Researcher: The target is an AAA domain-containing protein, or possibly one domain of it: MSTKILVSGYEASGKSTLTSQIKNALVINFDKKEYSFNVPHANFKNYEGMESVITFINDKIKAYKEKFKEFPKFIVIDTVTQLYAAMTRYNSVKYTGFKIHEQNNIDTLDLNNYIENVLIANGVSVVIVAHTMVDEKSDRHIIPAQGQFAKAGSWLSIVNDSLFIEKSSGKLVVYFTSFKYPARTTLKDLPDKVGINEFDINEYLNKLVNAKNEIEEYIL

The starting binder is a nanobody: QVQLQESGGGLVQAGGSLRLSCAASGRGAGGNYMGWFRQAPGKEREFVTAINTVFGRKNYADSVKGRFTISRDNAKNTAYLQMNSLKPEDTAVYYCAGIRGGSARYESDYAYWGQGTQVTVSS

Computed backbone of the complex, before any changes:
Amino acid sequence: MSTKILVSGYEASGKSTLTSQIKNALVINFDKKEYSFNVPHANFKNYEGMESVITFINDKIKAYKEKFKEFPKFIVIDTVTQLYAAMTRYNSVKYTGFKIHEQNNIDTLDLNNYIENVLIANGVSVVIVAHTMVDEKSDRHIIPAQGQFAKAGSWLSIVNDSLFIEKSSGKLVVYFTSFKYPARTTLKDLPDKVGINEFDINEYLNKLVNAKNEIEEYIL
Amino acid sequence: QVQLQESGGGLVQAGGSLRLSCAASGRGAGGNYMGWFRQAPGKEREFVTAINTVFGRKNYADSVKGRFTISRDNAKNTAYLQMNSLKPEDTAVYYCAGIRGGSARYESDYAYWGQGTQVTVSS
């Protein structure tokens, strides 16, 4: 089985450091800065429509298979926030008026459909990395949304599991459950949070995949 | 855009075999799935088979399992449909199709279509 999970936090919260530790993963970097960790990755440079992003990811999965003789078990999208920024800039130049919003909706739906029907359906789990911000009017921690997900919510609305990473007083903390932060998990018997030094993302992901395998026998 | 061209159709006696080809060209050629649908006279178009262009996973309609085999040559962006043990009810126009996402079994999820090739199975 495969799953999708959100990892969010403020800029410079250690999201890339944490997600770079995932074994058997291919990282797709959407940051302008090149990815700096010694793990399988690809730096995306030129957004030319969502089809170009999907084609790029497929090409890099094939390259990963050729190099390592197996498909990646995880795709890490680092970050979907930067991907959506590139998408909106491109669509704002290419289209006018209401068509910009229509194209943003189409593109974000296409990405989600690709994740579900190509990656997840073929046994590849997806780790979606996103920036979090505080909405000054509501004092809520939100994940900025674009296109189709702007109306229905963020990535948080389509994942069952979301980790939040906070850097406080020089220490990193991972939240599994919170009333304040966008964190929740389907795993039982976890504390609300742990320090980063006591957190093994590979063990966590393995437990998620195993729990999903157990639920499968109850799906009609 | 992606362009799909079928070939290999024709007339064959029941019990015989045919091999269809679907060559994909253009930007994003092949999509995430390539497959075949067919339409018999007076009937709606129905799913036959599909192959994932990245992972190689294959899907077959129950009516063709064990008789039809889909394959792909990644270097040529070409999908092949080997049809064995053909029956008169296999007579149809066969359409090659491709999708970027969505379900491999649902016609509405396919964005790219060939013009079709006629397969006629005589008794």

With each chain numbered sequentially, how does it sit?

Modeller: It lies against a mostly helical face of the target, with Asn32 from CDR1, Val54, Phe55 and Arg57 from CDR2, and Arg100 from CDR3 making contact. The structures and binding effects are all model predictions, untested by experiment.

Researcher: The first step changes the binder's arginine 57 to serine. What happens?

Modeller: Arg57 hydrogen-bonds to the backbone of the target's Ala121. The replacement is predicted to boost binding and becomes the running best. Ser57 bonds to the target's Asn122 instead, while the binder's Arg100 loses a salt bridge to Asp110. A short hydroxyl side chain may be easier to hold in place than a long, flexible arginine.

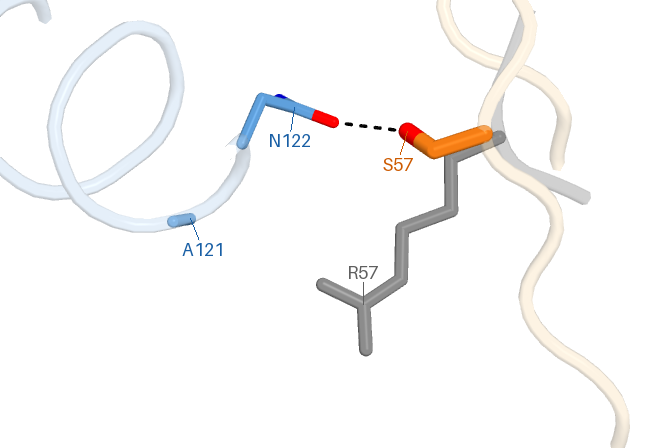
Arginine 57 to serine beside the target's Ala121 and Asn122, with the old side chain gray, the new one orange and target residues blue. Each close-up shows one of several predicted models, with close polar atoms joined by dashes; only those that persist from model to model count as bonds in the text.

Researcher: What about arginine 100 to phenylalanine?

Modeller: Arg100 packs against the target's Glu51 and forms a salt bridge with it. The change is predicted to be neutral, so arginine stays. Phe100 rests against Glu51, Ile54 and Asp110, and that packing perhaps offsets the lost charge pair in this design.

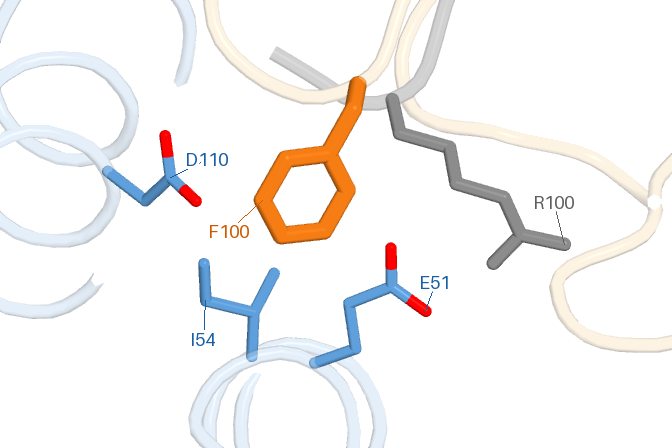
Arginine 100 to phenylalanine, with the target's Glu51, Ile54 and Asp110.

Researcher: And tyrosine 33 to asparagine?

Modeller: Tyr33 hydrogen-bonds to the target's Asn122 and the backbone of Asn117. This replacement is expected to reduce affinity sharply and is dropped. No reliable pose emerges. Asparagine can form hydrogen bonds, but probably lacks the reach.

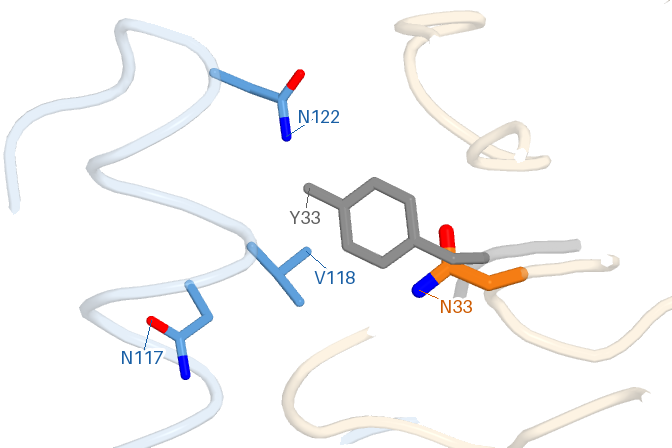
Tyrosine 33 to asparagine, with the target's Asn117, Val118 and Asn122.

Researcher: How does phenylalanine 55 to asparagine fare?

Modeller: Phe55 nestles among the target's Ile61, Phe71, Val118, Leu119, Asn122 and Val124. The swap is predicted to be highly deleterious, so the ring stays. The binder's placement becomes uncertain, likely because a small polar amide cannot cover this largely hydrophobic patch.

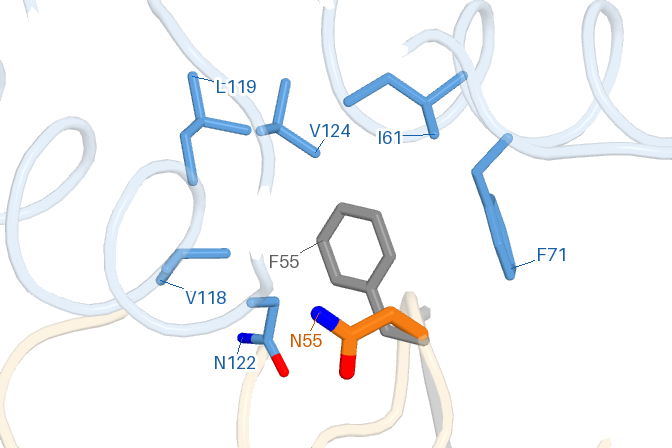
Phenylalanine 55 to asparagine, laid onto the earlier pose, with the target's Ile61, Phe71, Val118, Leu119, Asn122 and Val124.

Researcher: Next is asparagine 52 to isoleucine.

Modeller: Asn52 only grazes the target's Val118 and Asn122. Isoleucine is predicted to diminish binding greatly and is set aside. The complex has no trustworthy pose, which such light contacts don't explain. Asparagine may help shape CDR2.

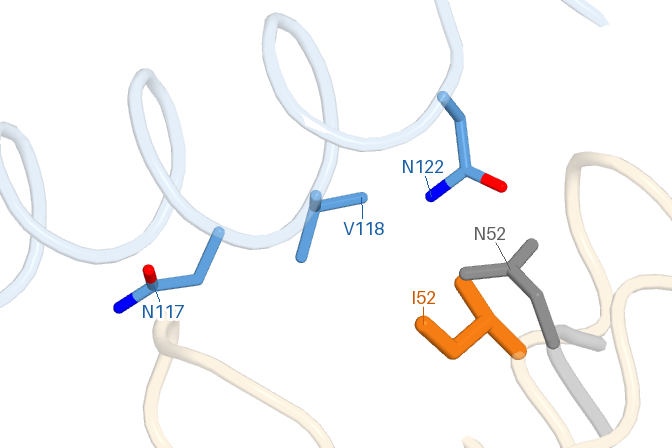
Asparagine 52 to isoleucine, with the target's Asn117, Val118 and Asn122.

Researcher: What of arginine 100 to lysine together with glycine 101 to valine?

Modeller: Arg100 pairs with the target's Glu51, while Gly101 has no lasting contact. Together they are expected to enhance affinity, and both join the running best. Lys100 keeps the salt bridge, and Val101 packs against the target's Asp110, Asn113 and Tyr114. Burying more surface while keeping the charge is a plausible reason, though neither replacement can be credited alone.

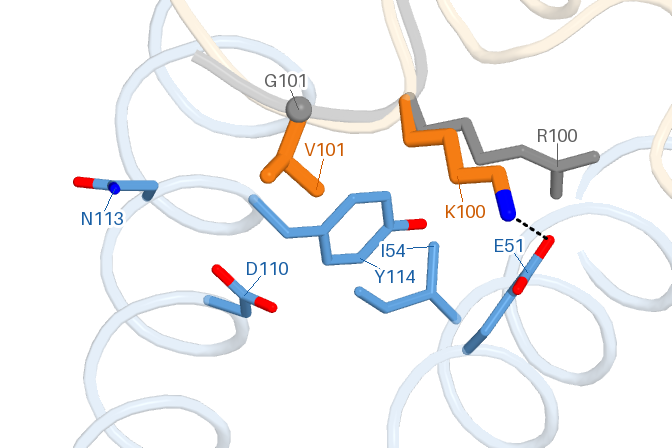
Arginine 100 to lysine and glycine 101 to valine, with the target's Glu51, Ile54, Asp110, Asn113 and Tyr114.

Researcher: And valine 54 to tyrosine?

Modeller: Val54 sits against the target's Asn58, Ile61 and Lys62. Tyrosine is predicted to be strongly deleterious, so valine remains. Tyr54 touches only Asn58, and the binder's Asn32 and Val101 lose their packing on Tyr114 and Asn113, respectively. The site seems to suit a compact nonpolar group.

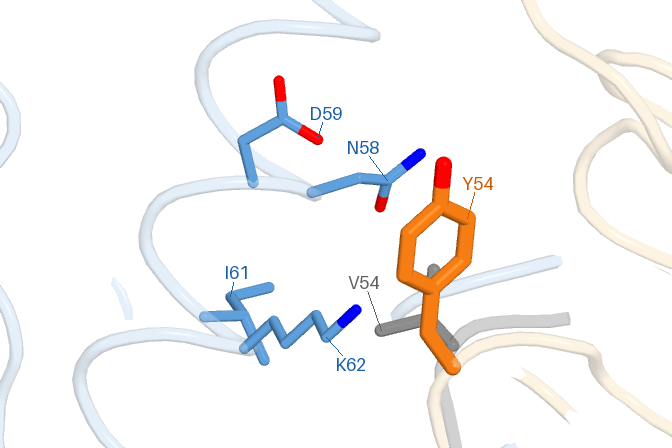
Valine 54 to tyrosine, with the target's Asn58, Asp59, Ile61 and Lys62.

Researcher: What does glycine 31 to leucine do?

Modeller: Gly31 makes no consistent contact with the target. The replacement is predicted to be beneficial and is carried forward. Leu31 makes none either, so contacts don't explain the gain. It might restrain CDR1, since glycine is unusually flexible.

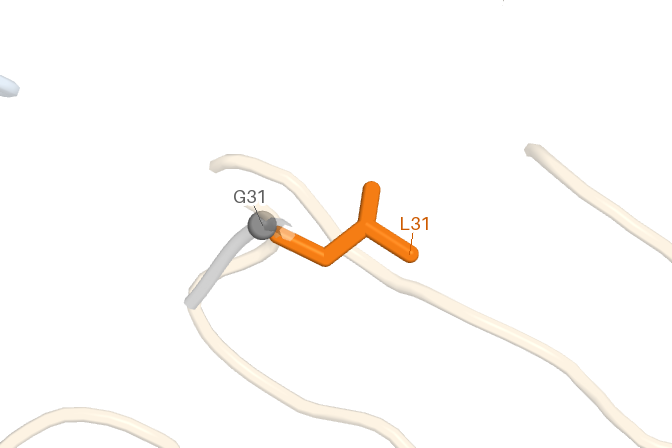
Glycine 31 to leucine, with no target residue close enough to draw.

Researcher: Now lysine 100 to phenylalanine?

Modeller: Lys100 forms the salt bridge to the target's Glu51. A steep drop in affinity is expected, and lysine stays. The pose changes, putting Phe100 against Phe71, Val118, Leu119, Asn122 and Val124, where the binder's Phe55 sat. Phenylalanine was tolerated here before Val101 and Leu31 arrived, so its effect apparently depends on the surrounding loops.

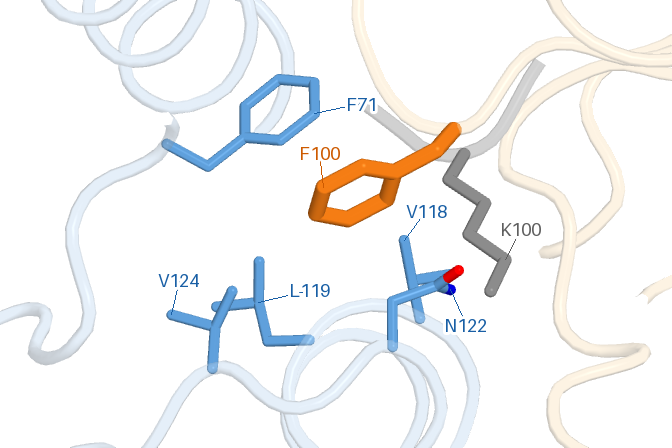
Lysine 100 to phenylalanine, with the old binder laid onto the new pose, beside the target's Phe71, Val118, Leu119, Asn122 and Val124.

Researcher: How about serine 103 to asparagine plus serine 108 to glutamate?

Modeller: Ser103 brushes the target's Asn117, and Ser108 has no regular partner. The pair is predicted to be neutral and isn't kept. Asn103 still just brushes Asn117 and Glu108 finds no partner, suggesting both positions are peripheral.

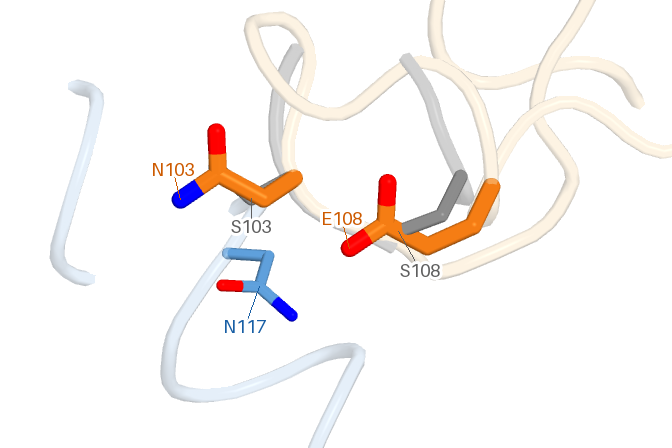
Serine 103 to asparagine and serine 108 to glutamate, with the target's Asn117.

Researcher: And asparagine 52 to isoleucine, on the current running best?

Modeller: Asn52 now packs against the target's Asn122. The replacement is predicted to diminish binding and is dropped again. Ile52 keeps that contact, but the binder's Ser57 loses its bond to Asn122, and Phe55 slips off Leu119. The binder's Arg27 and Arg72 also approach like charges, the target's Lys94 and Lys62. Branched isoleucine may disturb how CDR2 sits.

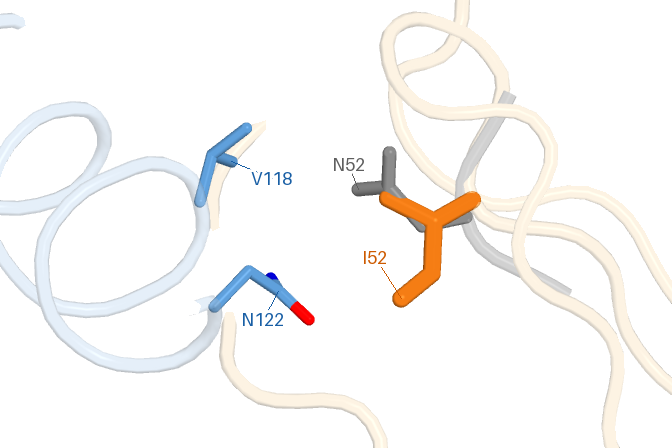
Asparagine 52 to isoleucine, with the target's Val118 and Asn122.

Researcher: What about glycine 30 to aspartate?

Modeller: Gly30 has no stable hold on the target. Affinity is expected to stay about level, so glycine remains. Asp30 hydrogen-bonds to the target's Thr55 but lies near the negative Glu51, and the two effects may cancel.

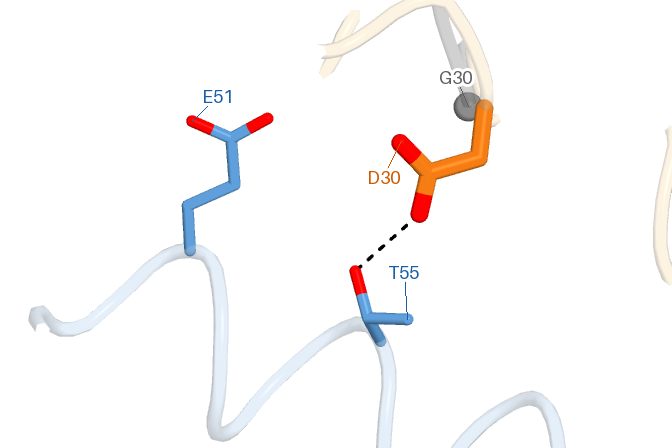
Glycine 30 to aspartate, with the target's Glu51 and Thr55.

Researcher: And serine 103 to asparagine by itself?

Modeller: Ser103 skims the target's Asn117. This step is predicted to be neutral, leaving the running best unchanged. Asn103 skims it too, although the binder's Asn32 loses its packing on Tyr114. Either small polar residue seems acceptable.

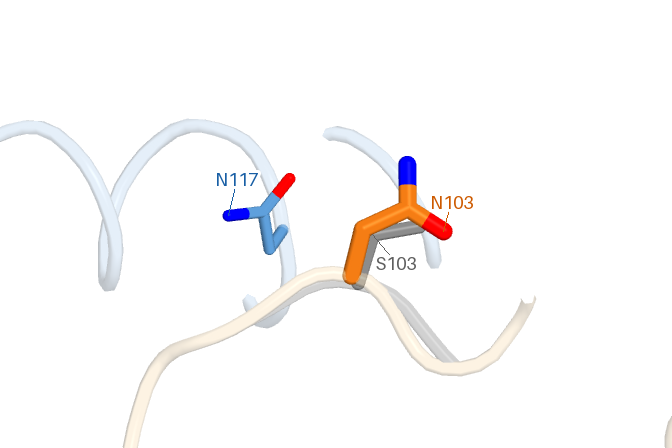
Serine 103 to asparagine, with the target's Asn117.

Researcher: What follows from valine 54 to glutamate with valine 101 to tyrosine?

Modeller: Val54 touches the target's Asn58, Ile61 and Lys62. Val101 packs on Asp110, Asn113 and Tyr114, and its backbone hydrogen-bonds to Asn117. The combination is expected to reduce affinity greatly, so both valines stay. Glu54 retains only Asn58. Tyr101 keeps its other contacts but trades Tyr114 for Ile54, and the binder's Asn32 also loses Tyr114. Poorer nonpolar packing is a likely cause, but either replacement could be responsible.

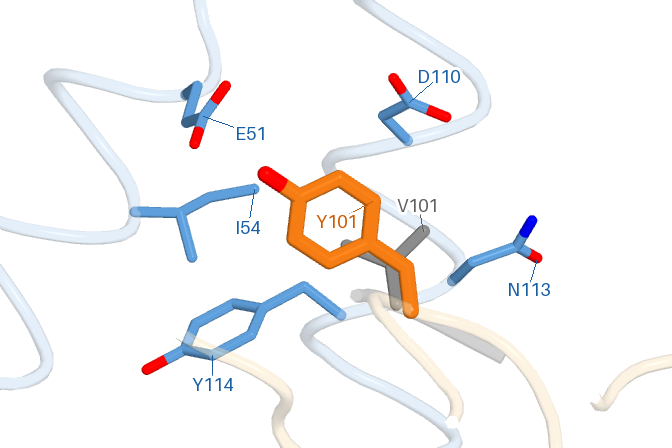
Valine 101 to tyrosine, with the target's Glu51, Ile54, Asp110, Asn113 and Tyr114.

Researcher: And asparagine 32 to tyrosine?

Modeller: Asn32 hydrogen-bonds to the target's Asn58 and lies against Tyr114 and Val118. Tyrosine is predicted to be severely deleterious and is discarded. No dependable pose remains, perhaps because the ring is too large for that space.

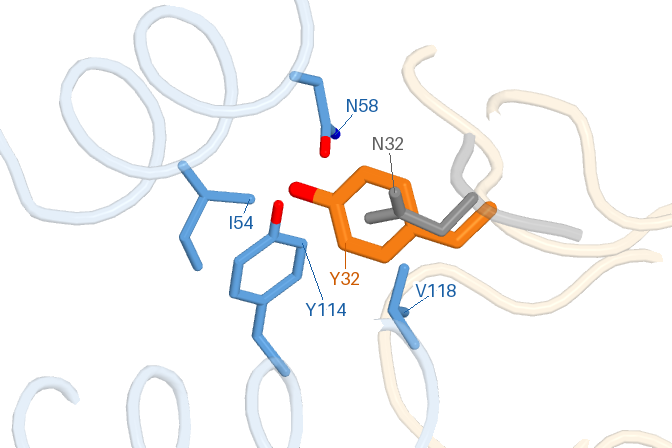
Asparagine 32 to tyrosine, with the target's Ile54, Asn58, Tyr114 and Val118.

Researcher: What about tyrosine 33 to isoleucine with phenylalanine 55 to asparagine?

Modeller: Tyr33 bonds to the target's Asn117 and Asn122, while Phe55 covers the patch around Phe71. The pair is predicted to diminish binding drastically, so neither is kept. The binder has no convincing placement. Asn55 alone already did that, so isoleucine's share is unknown, though its side chain cannot form tyrosine's hydrogen bonds.

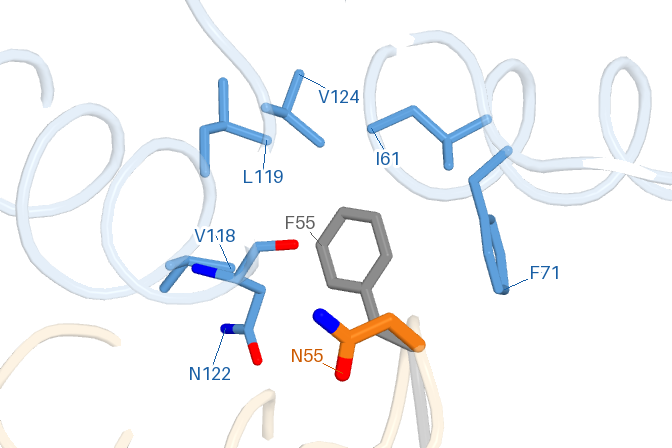
Phenylalanine 55 to asparagine, laid onto the earlier pose, with the target's Ile61, Phe71, Val118, Leu119, Asn122 and Val124.

Researcher: And alanine 29 to phenylalanine?

Modeller: Ala29 has no persistent target contact. Little change in affinity is expected, and alanine stays. Phe29 only grazes the target's Glu51, probably burying too little surface to matter.

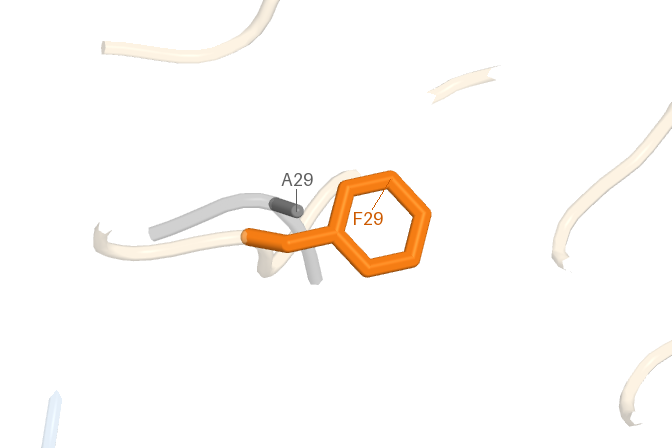
Alanine 29 to phenylalanine, with no target residue close enough to draw.

Researcher: Which design is best overall?

Modeller: The one carrying Leu31, Ser57, Lys100 and Val101. It has a confidently modelled interface and is predicted to bind far better than the start. Its sequence is: QVQLQESGGGLVQAGGSLRLSCAASGRGAGLNYMGWFRQAPGKEREFVTAINTVFGSKNYADSVKGRFTISRDNAKNTAYLQMNSLKPEDTAVYYCAGIKVGSARYESDYAYWGQGTQVTVSS

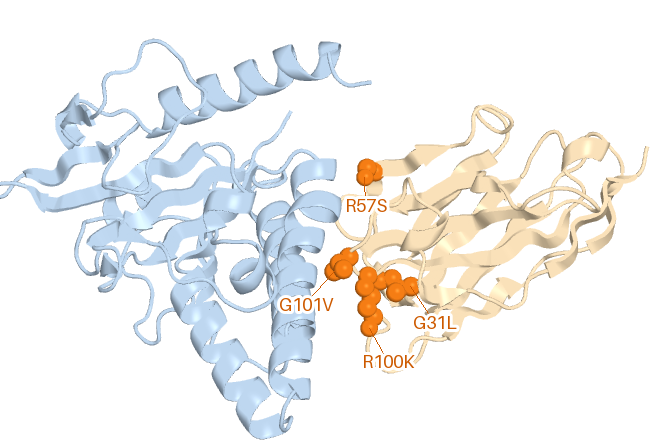
The whole final complex, with the target pale blue, the binder pale orange and side chains that differ from the start as orange spheres.

Researcher: So what does this target want from a binder?

Modeller: The predictions favor a hydrophobic ring at binder position 55, covering the target's patch around Ile61, Phe71 and Val118, with compact, nonpolar Val54 beside it. They favor hydrogen bonds from the binder's Tyr33 and Ser57 to the target's Asn122, from Tyr33 to the Asn117 backbone, and from Asn32 to Asn58. In CDR3, they favor positive Lys100 facing the target's Glu51, together with Val101 against Tyr114. Asparagine is preferred at 52 and leucine at 31, for less certain reasons.

They argue against bulky rings at binder positions 32 and 54, small polar replacements for Tyr33 or Phe55, isoleucine at 52, and phenylalanine at 100 in the final loop context. The replacements tried at 29, 30, 103 and 108 make little predicted difference.